Researcher: The target is a DUF503 domain-containing protein from Actinomycetota, possibly a single domain of it. The site spans helices, loops and neighbouring strand residues, and the binder is an antibody Fv.

Target: MLTAELFFPENGSLKGKRMYLRRIRDQVTRHHGASFAEVGHQDLWQRSRVVLAVAASDLQVLEQAFDRLRAYLDSQEWVLTSCVTEVVDVDG

Starting design: VH: EVTLKESGPALVKPTQTLTLTCTFSGFSIPIELVSGGWIRQPPGKALEWLANINPKDKKSYNPSLKNRLTISKDTSKNQVVLTMTNMDPVDTATYYCARIFLGAFDVWGQGTMVTVSS VL: DIQMTQSPSSLSASVGDRVTITCLASEDIGTDLAWYQQKPGKAPKLLIYAADELESGVPSRFSGSGSGTDYTLTISSLQPEDFATYYCQQYFDHPYTFGGGTKVEIK

Here is the predicted structure of the unmutated complex.
Amino acid sequence: MLTAELFFPENGSLKGKRMYLRRIRDQVTRHHGASFAEVGHQDLWQRSRVVLAVAASDLQVLEQAFDRLRAYLDSQEWVLTSCVTEVVDVDG
Amino acid sequence: EVTLKESGPALVKPTQTLTLTCTFSGFSIPIELVSGGWIRQPPGKALEWLANINPKDKKSYNPSLKNRLTISKDTSKNQVVLTMTNMDPVDTATYYCARIFLGAFDVWGQGTMVTVSS
Amino acid sequence: DIQMTQSPSSLSASVGDRVTITCLASEDIGTDLAWYQQKPGKAPKLLIYAADELESGVPSRFSGSGSGTDYTLTISSLQPEDFATYYCQQYFDHPYTFGGGTKVEIK
Repeated sequence: MLTAELFFPENGSLKGKRMYLRRIRDQVTRHHGASFAEVGHQDLWQRSRVVLAVAASDLQVLEQAFDRLRAYLDSQEWVLTSCVTEVVDVDG
Repeated sequence: EVTLKESGPALVKPTQTLTLTCTFSGFSIPIELVSGGWIRQPPGKALEWLANINPKDKKSYNPSLKNRLTISKDTSKNQVVLTMTNMDPVDTATYYCARIFLGAFDVWGQGTMVTVSS
Repeated sequence: DIQMTQSPSSLSASVGDRVTITCLASEDIGTDLAWYQQKPGKAPKLLIYAADELESGVPSRFSGSGSGTDYTLTISSLQPEDFATYYCQQYFDHPYTFGGGTKVEIK
């Protein structure tokens, strides 16, 4: 999973943040095969912590998916202030 | 209250490099935190996106014009700058700068006409 | 690249008419769609963002709808100042792309 911290420099409302988050959700679910959730800063106008989850049977495929998600988040009008990936192997 | 203004009209010869500046006025935040972009429109034709720049200076370019475009910020002058190399008569167009907010271009400059002829 | 197809390319209507302009995306762009108005010799002006959100200062006779691939701009009662060309634009994925435009003429 990928956990990202986002900053929205000019945003002045929770409605505006919700629109940013909807855009992210639509992009990552439809074009990246990822699940999306906001997990922090829910009451802040200019900040969000989001989690993007991807499942794959091949580590190389998973890492390529994270690289694409990071590139998407980093190229938009918000600030990607941190991005941390974590891999969980269910078979141990 | 927020305004953008492109540098004045230009006549450029084929193969020359075009440099356009967009001056941001009336913003309450530093320009390094503002997202902006450039769009062009050939006479009588549709709008074409050229480039965006975000608060961390991450740049996105139209791939049909890649290697010809450079977008940057000059924070000391409150400007976003577009450089376009190897100009050709087909690049004759009005060039607009615009601010990006909530995904859309919500504030536009008045545009500057660029004519490319020998 | 995501292609944006507008229809009609032009139309004529009378003051007070309801005008509908459509925009089709070549793939699902969710609600990442904007509508712009451009008058001759002027810069484009944002009317609608997020497919259906009215920009501040835009008259309420303008509205947007749609999601996925099919989008509509509606002018509920056409006014003389609405003579312009209208563009849709997707901002879902790079390159950002515009429709070909719809020229609205007042009879």

Modeller: Every structure and binding effect here is computed, and none is measured. Binder residues carry HC or LC for heavy or light chain, numbered sequentially along each; unprefixed residues are the target's. Each trial modifies the best design so far, called the reference.

Researcher: Trial 1 combines HC I29K, HC R99Y and LC D93Q. HC I29 rests against E10, HC R99 forms a salt bridge with it, and LC D93 grazes Q27. Is the variant predicted to bind less or more avidly than the reference?

Modeller: Less avidly. The lysine contacts P9 and E10, hydrogen-bonding to the P9 backbone, and the glutamine bonds to H31. The tyrosine touches E10 but cannot pair with its charge, a loss that may outweigh those gains.

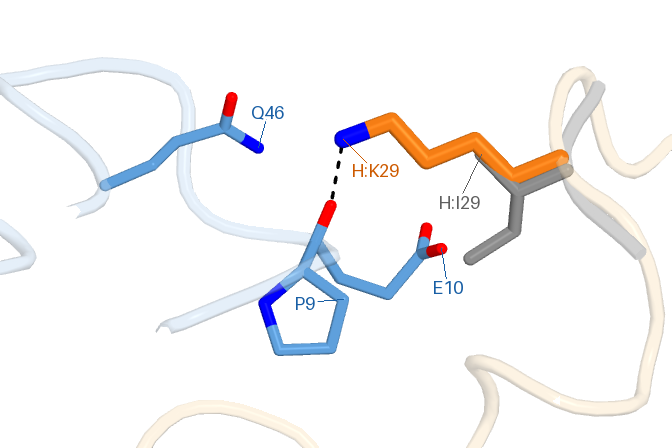
HC I29K is shown near P9 and E10, with the old side chain gray, the new one orange and target residues blue. Here and below, any dashes link polar atoms that lie close in one sampled model; the text follows the consensus of the predictions, so the two can differ.

Researcher: Trial 2 makes HC I29V, HC P55S and HC L102V. The isoleucine touches E10, and the proline E77 and V79. The leucine, in CDR-H3, lies against G16 and Y20 while its backbone bonds to Y20 and E77. Characterise the predicted outcome.

Modeller: Greatly impaired binding. No reliable bound arrangement emerges, so contacts cannot explain the drop or single out a mutation.

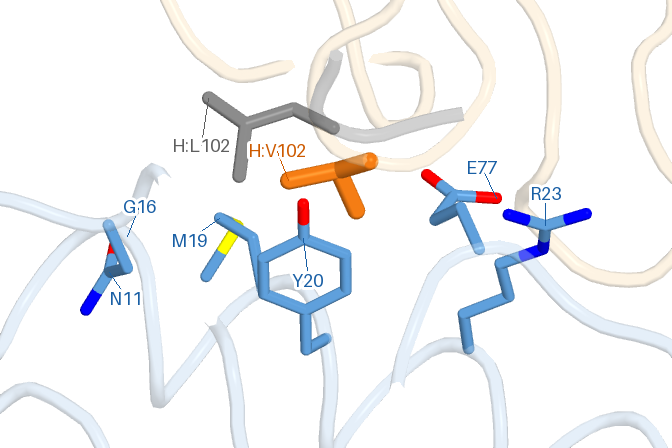
HC L102V is shown with G16, Y20 and E77.

Researcher: Trial 3 has HC L33R, LC T31R and LC Y49W. HC L33 meets P9, LC T31 skims R22 and D26, and framework residue LC Y49 covers M19. In which direction do these push modelled binding?

Modeller: Downward. HC R33 reaches F7 as well as P9, and the tryptophan keeps M19. LC R31, however, sits against R22, so repulsion between positive charges is a plausible cause.

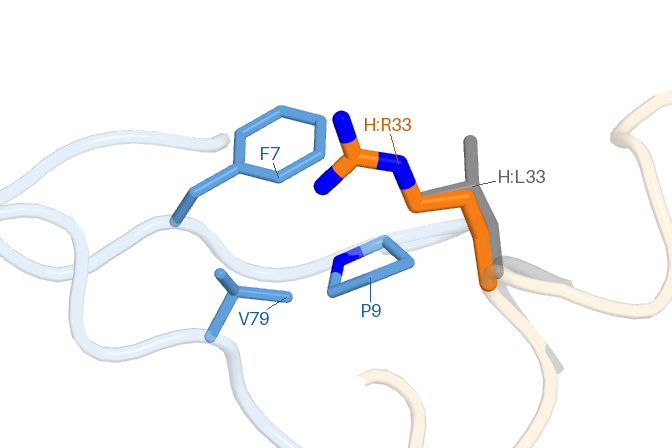
HC L33R is shown with F7, P9 and V79.

Researcher: Trial 4 brings HC S35H beside E77, LC D32Y against R23, and HC L102T where leucine meets G16 and Y20. What is the expected affinity change?

Modeller: A large decrease, with no dependable placement on the target. As in trial 2, HC position 102 receives a beta-branched residue, which might crowd the loop's backbone, though the accompanying mutations could be responsible.

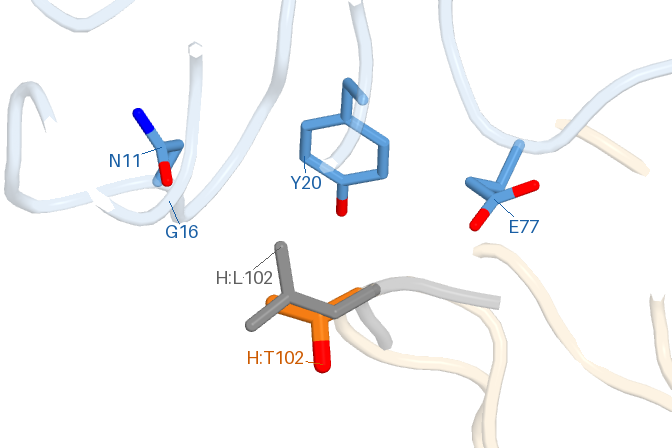
HC L102T is shown with G16, Y20 and E77.

Researcher: Trial 5 is LC Y96W, at a CDR-L3 tyrosine that brushes Q76. Does it disrupt association?

Modeller: No, predicted association is essentially unaffected. The tryptophan finds no lasting contact, so its bulk apparently goes unused. The starting design remains the reference.

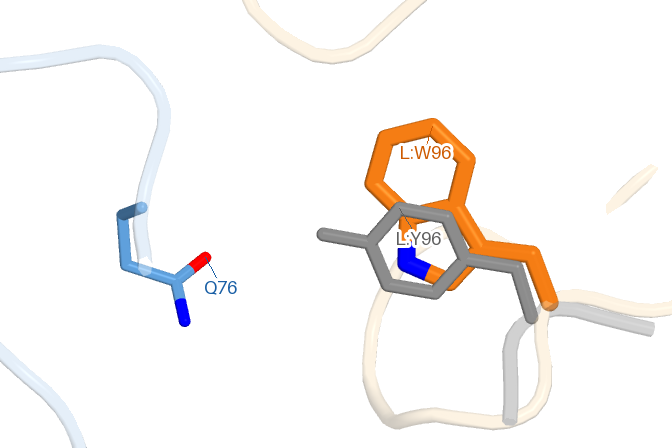
LC Y96W is shown with Q76.

Researcher: Trial 6 is HC L102F alone, again at the contact with G16 and Y20. Should it bind less or more avidly?

Modeller: About equally avidly, by prediction. Phenylalanine keeps both contacts and adds M19, its backbone bonds to R23 instead of Y20, and HC F101 loses N11. These exchanges seem to cancel, and leucine stays.

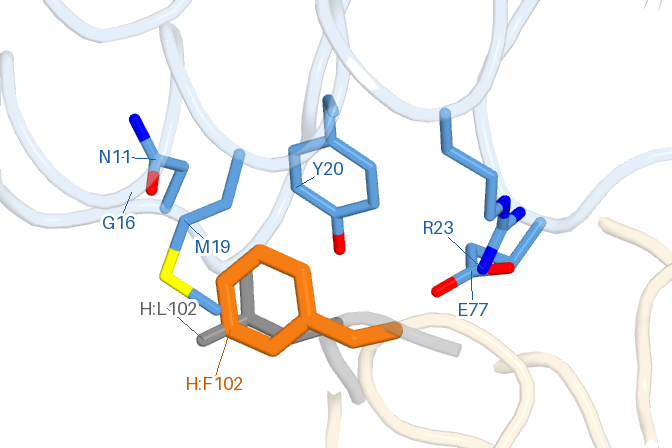
HC L102F is shown with G16, M19, Y20 and R23.

Researcher: Trial 7 is HC F27K, in CDR-H1, where the ring only just reaches E10. How would you characterise the outcome?

Modeller: Computed binding is about unchanged. The lysine holds no target residue, suggesting a peripheral position, although the backbone bond from HC L102 to E77 disappears. The reference stands.

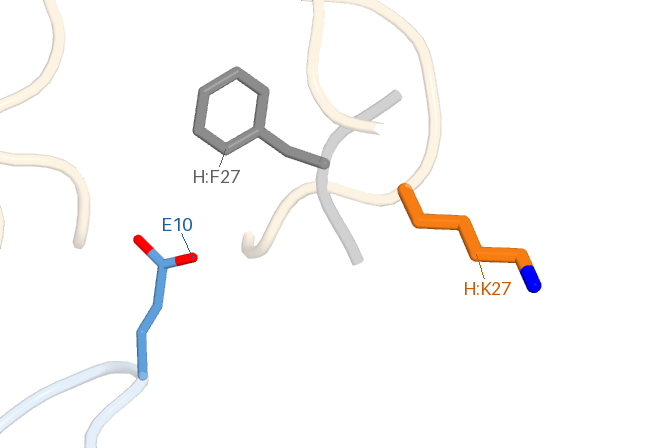
HC F27K is shown with E10.

Researcher: Trial 8 is HC N54F. This CDR-H2 asparagine leans on Q76 and hydrogen-bonds to the backbones of D74 and Q76. Which way does binding move?

Modeller: Upward in the prediction, and this becomes the reference. The ring lies along S75, Q76 and E77. Covering that loop probably repays the lost hydrogen bonds and the lost contact between HC S35 and E77. Even polar residues offer a ring some carbon surface, while exposed hydrogen bonds compete with water.

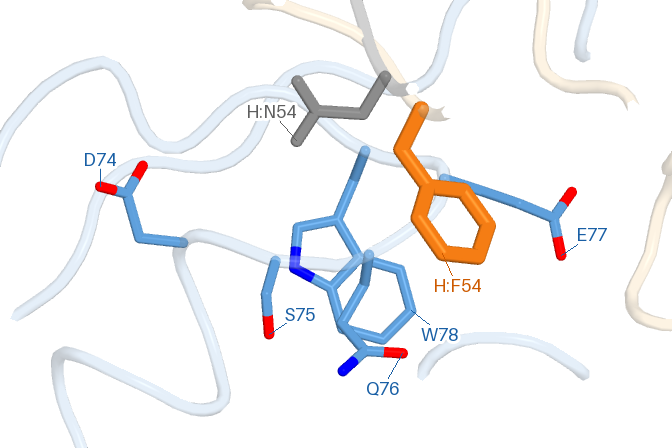
HC N54F is shown with the target loop from D74 to W78.

Researcher: Trial 9 is HC L33Y, replacing the CDR-H1 leucine against P9. What affinity change is expected?

Modeller: None to speak of, so it is not kept. Tyrosine spreads over F7, P9 and V79, and the contacts do not explain why wider coverage brings nothing.

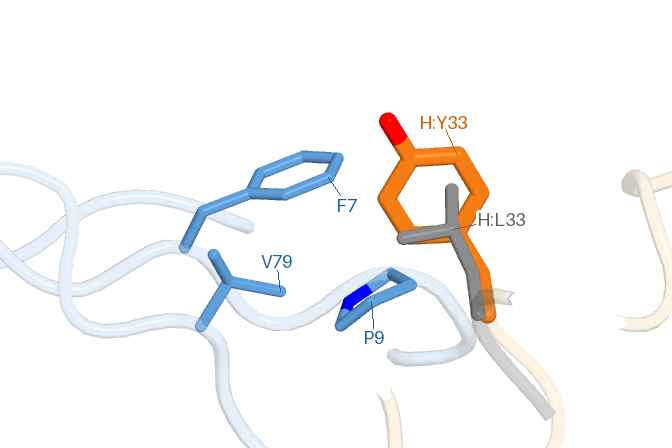
HC L33Y is shown with F7, P9 and V79.

Researcher: Trial 10 is LC D93A, at an aspartate in marginal contact with Q27 and H31. Is association disrupted?

Modeller: No, modelled association is much the same. Alanine makes no persistent contact, so the aspartate probably contributes little. The reference is unchanged.

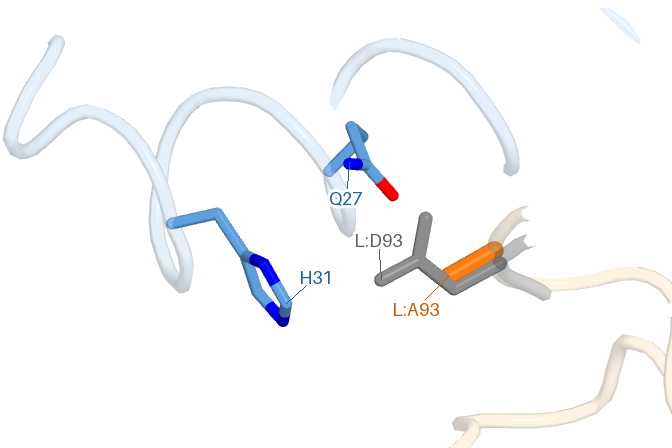
LC D93A is shown with Q27 and H31.

Researcher: Trial 11 is LC F92D. This CDR-L3 ring rests on the helical residues D26, Q27 and H31. Is predicted binding less or more avid?

Modeller: More avid, and the mutation joins HC N54F in the reference. Aspartate forms a salt bridge with R30 and hydrogen bonds with Q27 and H31. Nearby, LC D32 gains a salt bridge to R23 and a bond to Q27, while LC D28 loses its bridge to R30 and LC T31 its bond to R22. This helix face seems to prefer a matching polar partner to a ring here.

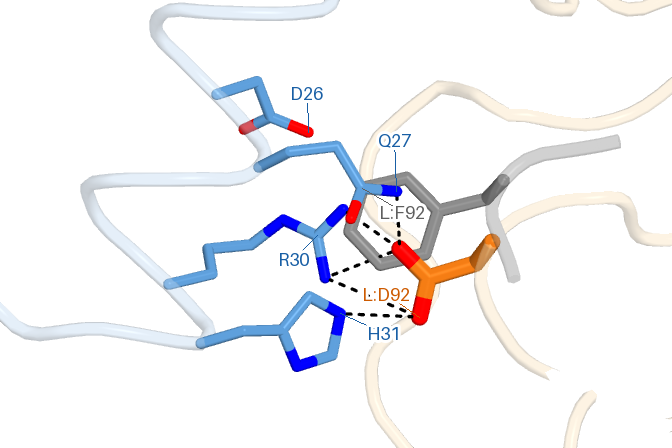
LC F92D is shown with D26, Q27, R30 and H31.

Researcher: Trial 12 combines HC K56L, HC L102G and LC I29A. The lysine skims V79 and L80, the leucine now covers G16, M19 and Y20, and the isoleucine grazes R30. Characterise the result.

Modeller: Predicted binding is impaired. HC L56 and LC A29 remain marginal. Glycine keeps the backbone bond to E77 but has no side chain to lay against the helix, which is the likeliest cost among the three.

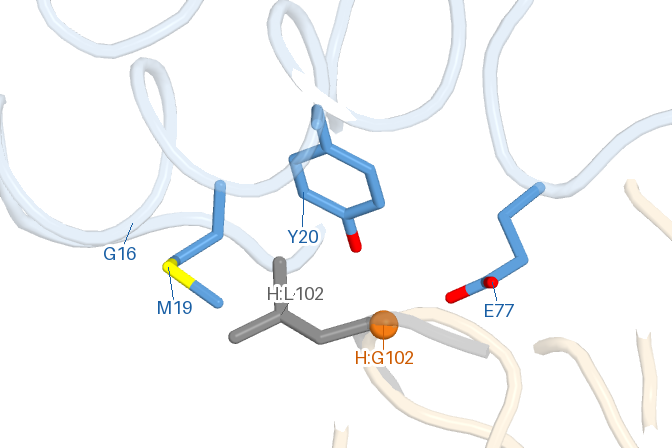
HC L102G is shown with G16, M19, Y20 and E77.

Researcher: Trial 13 is LC Y96R, where the tyrosine now lightly touches R23. Where does that push computed binding?

Modeller: Nowhere much, so the reference stays. Arginine finds no stable partner. The bonds to R23 from the LC D32 charge and LC Y91 backbone go, perhaps offset by HC L102 regaining its backbone bond to Y20.

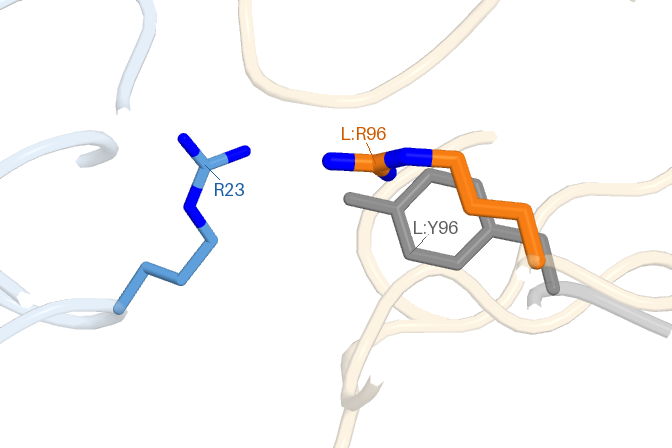
LC Y96R is shown with R23.

Researcher: Trial 14 is HC F105Y, at a CDR-H3 residue without sustained target contact. What is the expected change in affinity?

Modeller: Nothing appreciable, and it is not kept. Tyrosine also stays clear of the target, presumably leaving its hydroxyl nothing to add.

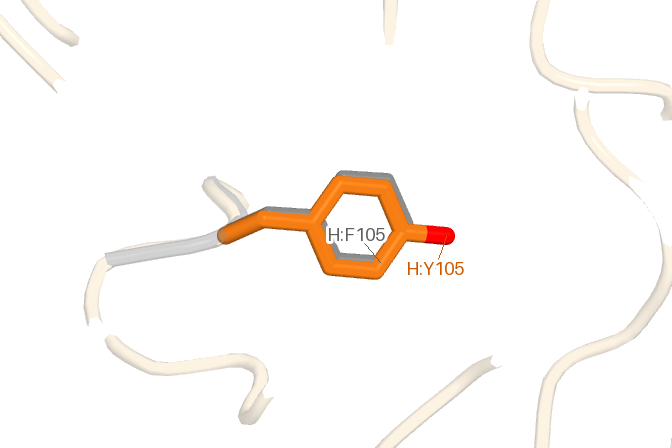
HC F105Y is shown, with no target residue close enough to draw.

Researcher: Trial 15 makes HC I29R, HC L33Y and LC Y91D. The isoleucine touches P9 and E10, the leucine P9, and the tyrosine meets R23 through packing and a backbone bond. Do they disrupt association?

Modeller: No, predicted association is about level, and the reference holds. HC R29 bonds to the P9 backbone but leaves E10, HC Y33 covers F7, P9 and V79, and LC D91 adds a salt bridge to R23. Lost packing, including HC L102 against G16, may cancel the gains.

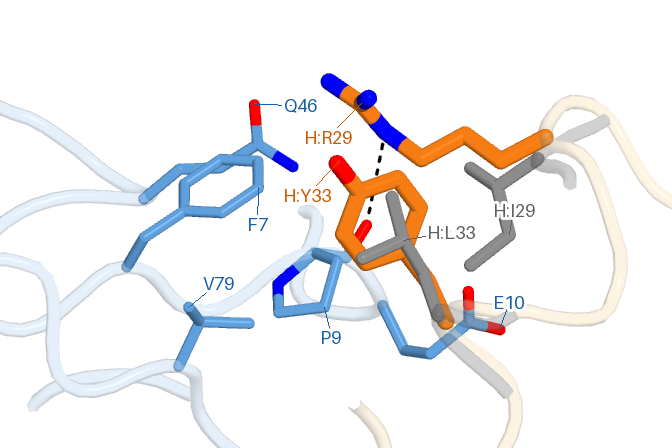
HC L33Y and HC I29R are shown with F7, P9, E10 and V79.

Researcher: Trial 16 combines HC S60Y, LC D32L and LC Y96R. The serine has no regular contact, and LC Y96 brushes R23. LC D32 bridges to R23 and R30 and bonds to Q27, but lies near the similarly charged D26. Less or more avid?

Modeller: More avid, as modelled, so all three are kept. HC Y60 lies on S75 and bonds to its backbone, while HC K58 trades its D74 salt bridge for bonds to the backbones of D74, Q76 and W78. LC L32 fits against R23 and Q27. A firmer hold on the loop and relief of repulsion from D26 may outweigh the lost salt bridges and the E77 contacts lost by HC I100 and HC L102. LC R96 sits near the positive R23 and makes no difference alone, but no single mutation can be credited.

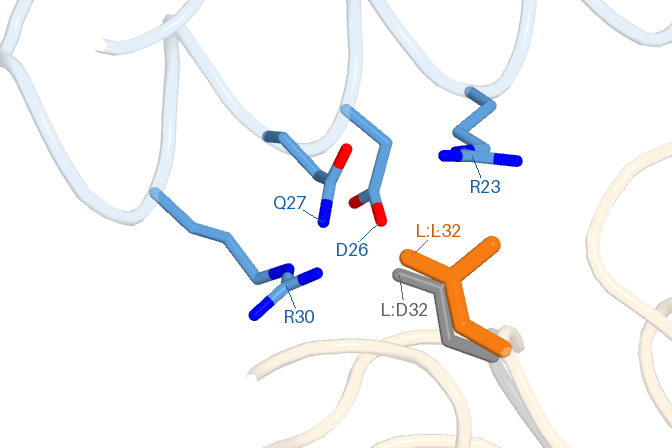
LC D32L is shown with R23, D26, Q27 and R30.

Researcher: Which design is best overall?

Modeller: The one carrying HC N54F, HC S60Y, LC D32L, LC F92D and LC Y96R. It is predicted to bind far better than the start, with a confidently modelled interface.

Final design: VH: EVTLKESGPALVKPTQTLTLTCTFSGFSIPIELVSGGWIRQPPGKALEWLANIFPKDKKYYNPSLKNRLTISKDTSKNQVVLTMTNMDPVDTATYYCARIFLGAFDVWGQGTMVTVSS VL: DIQMTQSPSSLSASVGDRVTITCLASEDIGTLLAWYQQKPGKAPKLLIYAADELESGVPSRFSGSGSGTDYTLTISSLQPEDFATYYCQQYDDHPRTFGGGTKVEIK

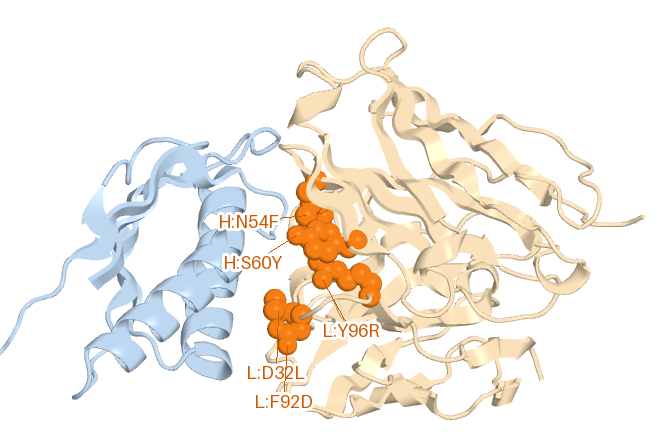
The final complex is shown with the target pale blue, the binder pale orange and side chains that differ from the start as orange spheres.

Researcher: What does this target want from a binder?

Modeller: The predictions most clearly favor an aromatic ring at HC position 54, over S75 to E77, and aspartate at LC position 92, facing Q27, R30 and H31. Tyrosine at HC position 60 and leucine at LC position 32 are supported only in combination.

Less directly, they favor keeping HC R99 paired with E10, and leucine or phenylalanine at HC position 102 against G16, M19 and Y20. They argue against glycine or beta-branched residues there, and against positive charge beside R22, though these warnings come from combined mutations. Extra bulk at the fringe, or simply touching more residues, is not enough to improve predicted binding.